Tuning a minibinder against a DUF4303 protein

The starting design is an 86-residue helical minibinder that lays its first helix across a DUF4303 domain-containing protein from Gammaproteobacteria. Every structure and binding outcome here comes from computation, and nothing has been measured.

Target sequence: MSFQKLQQKIVAAGKKAFPAIRAQHPDEQFYFFGLYTSGSYSYVTPTCSTYQGLKEVVEAYQTEAYFAAMPKDELVKSLKWSPCDSPLHTEGEDYFEELDAELLFIDEELDRLYSGKPDEKEVDAFVHQIENCLIQAMKELDAAGVFGTPEERAQVTLGIMMGDQSTEDRIRFVKALNPPDLAEQFVLDQAEF

Starting binder: RRRYRSFKFKKHLEQMVDKAEAKARLKELRRAKDDDDDDEAEEEYLEIRVKLREAEKELFRMSRSGKMSSEEALPIFEEAIKELLQ

Early in that helix, the binder's K8 and K11 pair with the target's acidic E97 and D100. The middle crosses the target's Y43, and the far end meets an aromatic patch formed by Y61, Y66 and F67. From the second helix, binder R49 reaches target D164. Each step mutates the parent sequence, meaning the best design so far, and is compared with it. Mutations are always in the binder, and the residues they touch are the target's.

Step 1. F7 rests against L104, and L26 against Y61, F67 and S78. Would F7L with L26Y leave binding unaffected?

Result: No, predicted binding drops, and the parent stays. The variant cannot be placed reliably on the target. Lost bulk at 7 or crowding at 26 could be responsible.

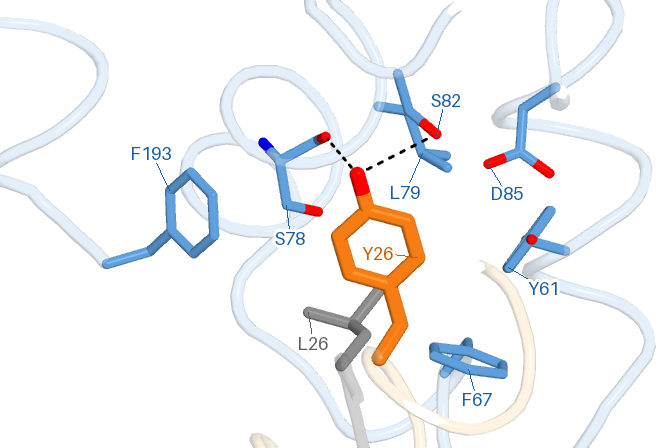
L26Y near target Y61, F67 and S78, with the old side chain gray, the new one orange and target residues blue. In every panel, a dashed line is a polar contact in that particular model; the text follows the consensus of the predictions, so the two can differ.

Step 2. D18 hydrogen-bonds to Y36 and Y43 and touches G163, while K19 only grazes C84 and D85. Do D18P and K19G improve affinity?

Result: No, predicted affinity falls sharply, and both are discarded. No dependable binding position emerges. Proline cannot make aspartate's hydrogen bonds, and both proline and glycine tend to destabilize a helix, so the main binding helix may suffer.

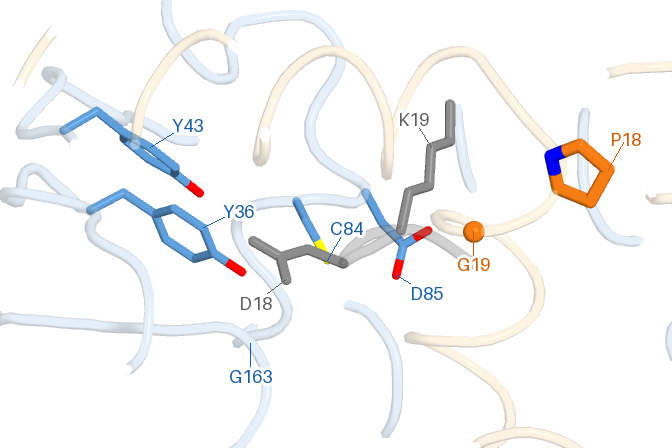
D18P and K19G overlaid on the parent's pose, near target Y36, Y43, C84 and D85.

Step 3. K8 forms a salt bridge with E97, and L26 sits against Y61, F67 and S78. Could K8Y with L26Y give a tighter hold?

Result: No, the modelled hold is looser, so the parent stands. Placement is again uncertain. Two setbacks sharing L26Y suggest that tyrosine is too bulky there, though K8Y also removes a favorable charge.

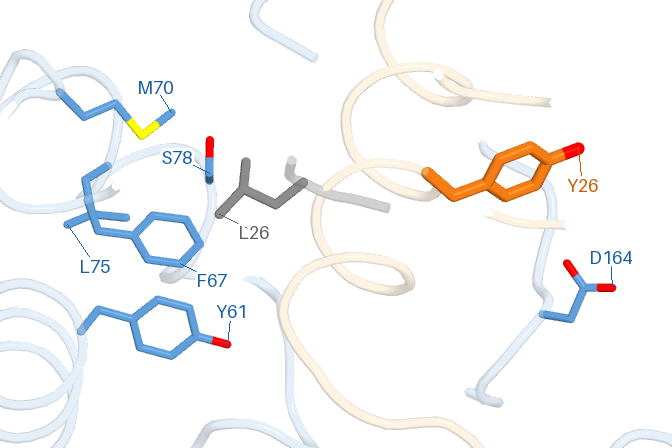
L26Y overlaid on the parent's pose, near target Y61, F67 and S78.

Step 4. K23 lies against Y61 and F67 and pairs with E64. K27 lies against Y66 and F67, with a backbone hydrogen bond to Y66. Which way does affinity move with K23N and K27W?

Result: Downward, in the prediction, and neither is kept. The docking is too uncertain to read contacts from. Asparagine is short and uncharged, a poor partner for E64, and tryptophan may be hard to fit.

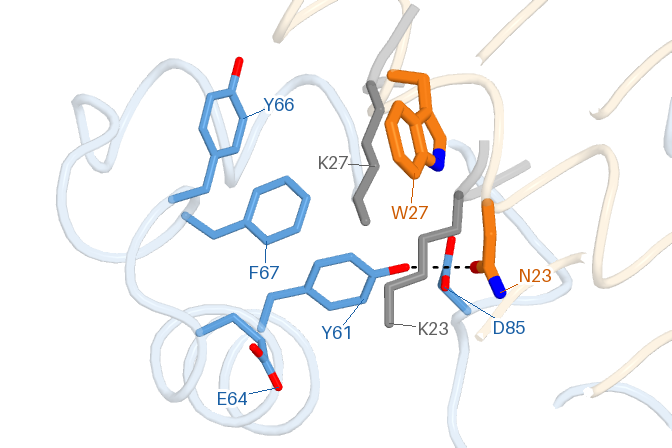
K23N and K27W beside target Y61, E64, Y66 and F67.

Step 5. K27 touches Y66 and F67, while the binder's S70, in its third helix, has no lasting target contact. Should we expect K27M with S70A to change binding or leave it intact?

Result: Predicted binding changes greatly for the better, and this becomes the parent. M27 keeps lysine's contacts, and A70 stays off the interface. Binder R30 and R31 gain hydrogen bonds to Y66, and Q15 gains one to E93, although a few packing contacts go. Methionine's flexible, nonpolar chain plausibly suits the aromatic rings, but alanine may also help by stabilizing its helix.

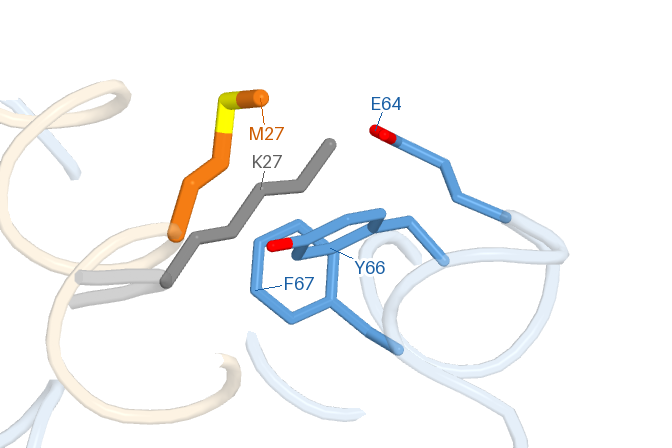
K27M beside target E64, Y66 and F67.

Step 6. Q15 touches Y43 and hydrogen-bonds to E93, and L26 now nestles among Y61, F67, L75 and L79. Is binding indifferent to Q15E with L26M?

Result: No, computed binding falls steeply, and the parent is retained. M26 trades L75 for S78, while E15 puts a negative charge beside E93. Repulsion in place of a hydrogen bond is a likely cost, though methionine may add to it.

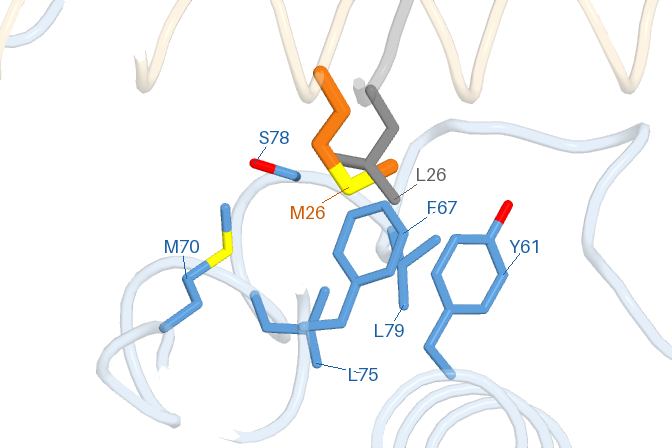
L26M among target Y61, F67, L75, S78 and L79.

Step 7. F7 now spans S42, L103, L104 and D107, and L26 contacts Y61, F67, L75 and L79. Is affinity improved by F7L with L26V?

Result: No, predicted affinity declines, and the pair is dropped. L7 reaches only L104 and D107, while V26 swaps L75 and L79 for S78. Binder R3 gains salt bridges, but shrinking two hydrophobic side chains may cost more than these repay.

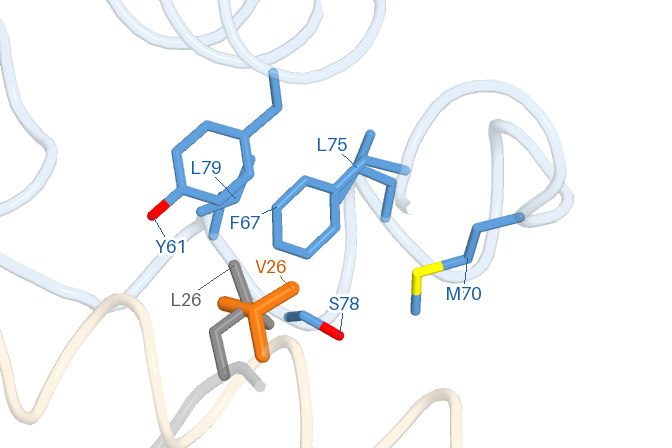
L26V among target Y61, F67, L75, S78 and L79.

Step 8. E14 leans on Y43, and L29 just brushes S78. Might E14Q with L29E tighten the grip?

Result: No, the predicted grip is much looser, so nothing carries forward. Q14 actually adds hydrogen bonds to S38, S40 and S42, and E29 makes no consistent contact. These contacts do not explain the loss, though a new acid may be unwelcome near this acidic target.

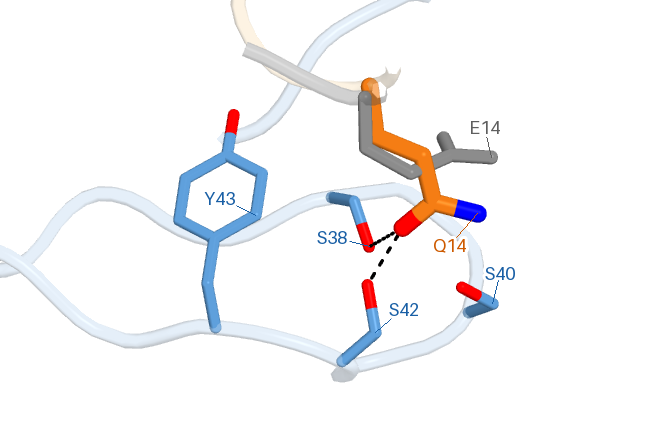
E14Q near target S38, S40, S42 and Y43.

Step 9. Y4 rests on D100, and M27 on Y66 and F67. In which direction do Y4F and M27E take affinity?

Result: Far downward, by computation, leaving the parent in place. The variant finds no convincing position on the target. Glutamate probably fits badly against the aromatic rings and near E64, although Y4 loses its hydroxyl at the same time.

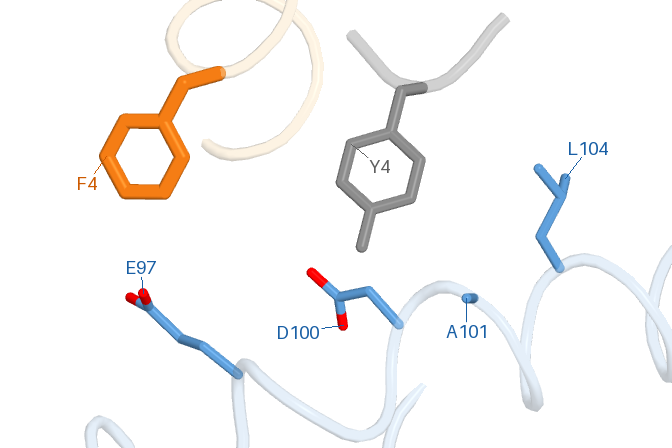
Y4F overlaid on the parent's pose, near target E97, D100 and L104.

Step 10. Y4 touches D100, and Q15 contacts Y43 and E93. Will Y4F with Q15E preserve binding or alter it?

Result: Expected binding changes for the worse, and both are set aside. F4 only skims E97, E15 again faces the like charge of E93, and binder F7 and K10 lose contacts with D107. The Q15E repulsion thus accompanies two losses. Since Y4F still docks here, M27E is the likelier source of the uncertain placement in step 9.

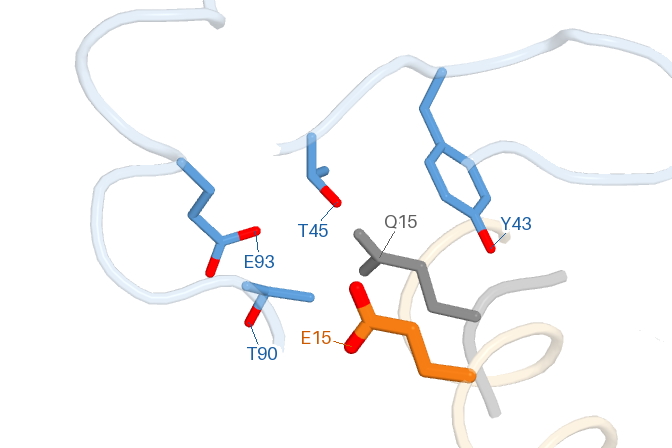
Q15E near target Y43, T45 and E93.

Step 11. K23 touches Y61 and pairs with E64, and L26 contacts Y61, F67, L75 and L79. Would binding stay the same with K23R and L26V?

Result: No, predicted binding rises, and both mutations enter the parent. R23 keeps the E64 salt bridge and lies against F67 instead of Y61, while V26 holds Y61, F67 and L79. Arginine's flat, charged tip may suit an acid next to an aromatic ring. L26V also appeared in step 7, so that loss may owe more to F7L, or valine may need arginine nearby.

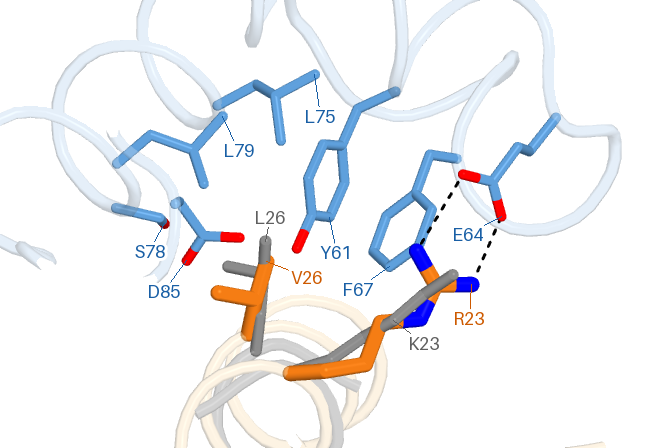
K23R and L26V beside target Y61, E64, F67 and L79.

Step 12. K11 touches S42 and Y43 and pairs with D100. D18 sits against Y36, S38 and G163 and hydrogen-bonds to Y43. Do K11R and D18E raise affinity?

Result: No, modelled affinity drops heavily, and the parent is unchanged. R11 adds a salt bridge to E93 but leaves S42, E18 leaves G163, and binder R3 and Y4 lose E108 and D100, respectively. Both mutations preserve charge but add length, which may nudge the helix out of its seat.

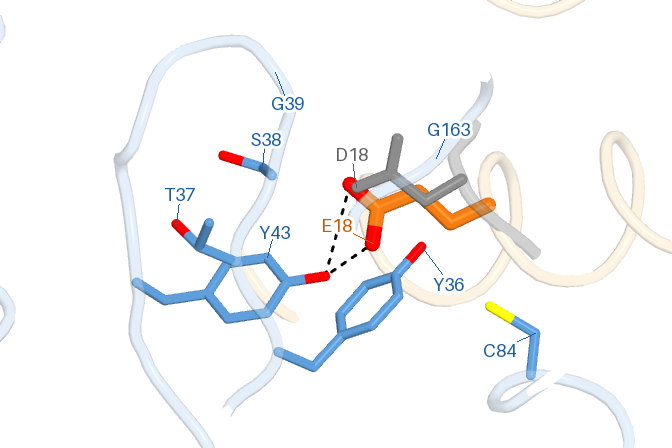
D18E near target Y36, S38, Y43 and G163.

Step 13. A22 sits against C84, and binder Y45 hydrogen-bonds to D164. Could A22L with Y45Q strengthen the hold?

Result: No, the computed hold is far weaker, and neither is adopted. The binder's position becomes unclear. Leucine may overfill the space by C84, and glutamine may not reach D164.

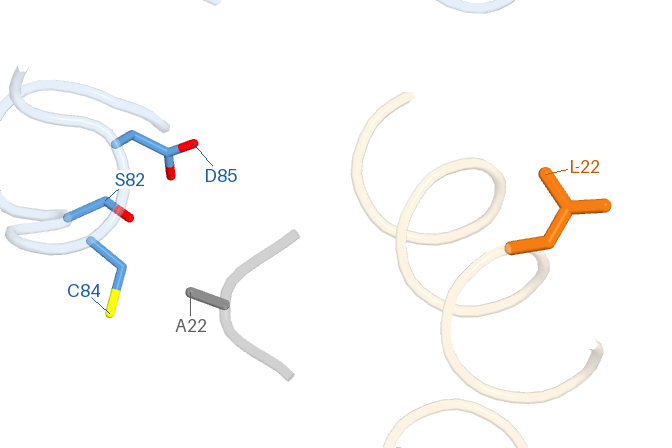
A22L overlaid on the parent's pose, near target S82, C84 and D85.

Step 14. Binder Y45 and R49 both engage D164, through a hydrogen bond and a salt bridge. Where does affinity go with Y45N and R49Y?

Result: Steeply downward, as predicted by the model, so the parent remains. Neither new residue keeps a stable target contact. Asparagine is short and tyrosine lacks the positive charge, and losing this second-helix attachment probably accounts for the drop.

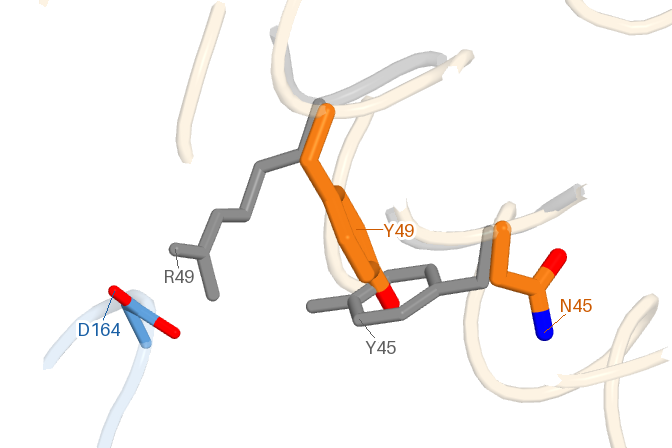
Y45N and R49Y near target D164.

Step 15. K11 contacts S42, Y43 and D100, and L29 lightly touches S78 and F193. Should K11Q with L29I shift binding or leave it alone?

Result: Predicted binding shifts for the better, and both are kept. Q11 stays on Y43 and hydrogen-bonds to D100 and the backbone of S42. I29 only grazes M70 and S78, and M27 loses its backbone bond to Y66. Glutamine's amide may fit this spot better than lysine or arginine, though isoleucine's share is not isolated.

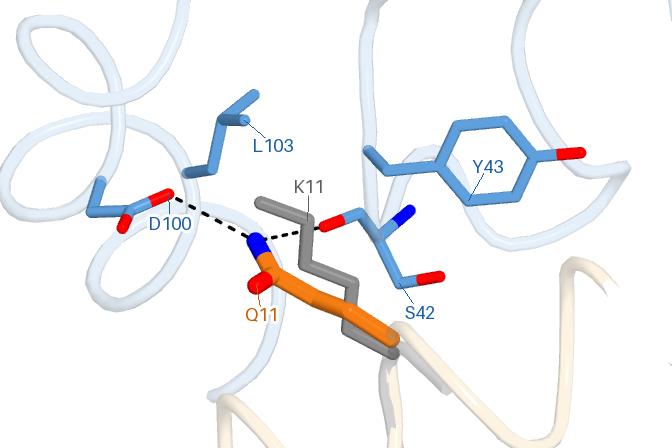
K11Q beside target S42, Y43 and D100.

The best design carries K11Q, K23R, L26V, K27M, L29I and S70A. It is predicted to bind far better than the start, with a confidently modelled interface.

Final binder: RRRYRSFKFKQHLEQMVDKAEARARVMEIRRAKDDDDDDEAEEEYLEIRVKLREAEKELFRMSRSGKMSAEEALPIFEEAIKELLQ

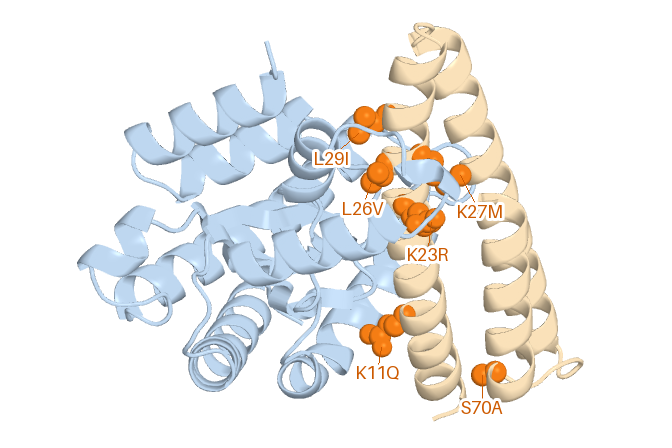
The final complex, with the target pale blue, the binder pale orange and side chains that differ from the start as orange spheres.

Since mutations came in pairs, preferences at single positions are inferences. The predictions favor an intact first helix, with binder F7 covering target L103 and L104 and with R3, Y4, K8 and K10 meeting the acids D100, D107 and E108. Around target Y43 they favor neutral amides at binder 11 and 15 and a short aspartate at 18, followed by a small residue at 22 against C84. The target's aromatic patch suits a modest aliphatic side chain at binder 26 and methionine at 27, flanked by R23 reaching E64 and by R30 and R31 bonding to Y66. Binder Y45 and R49 hold target D164.

The predictions disfavor new acids at binder 15, 27 and 29, bulky replacements at 22, 26 and 27, longer side chains at 11 and 18 together, proline and glycine within the binding helix, and giving up the hold on D164.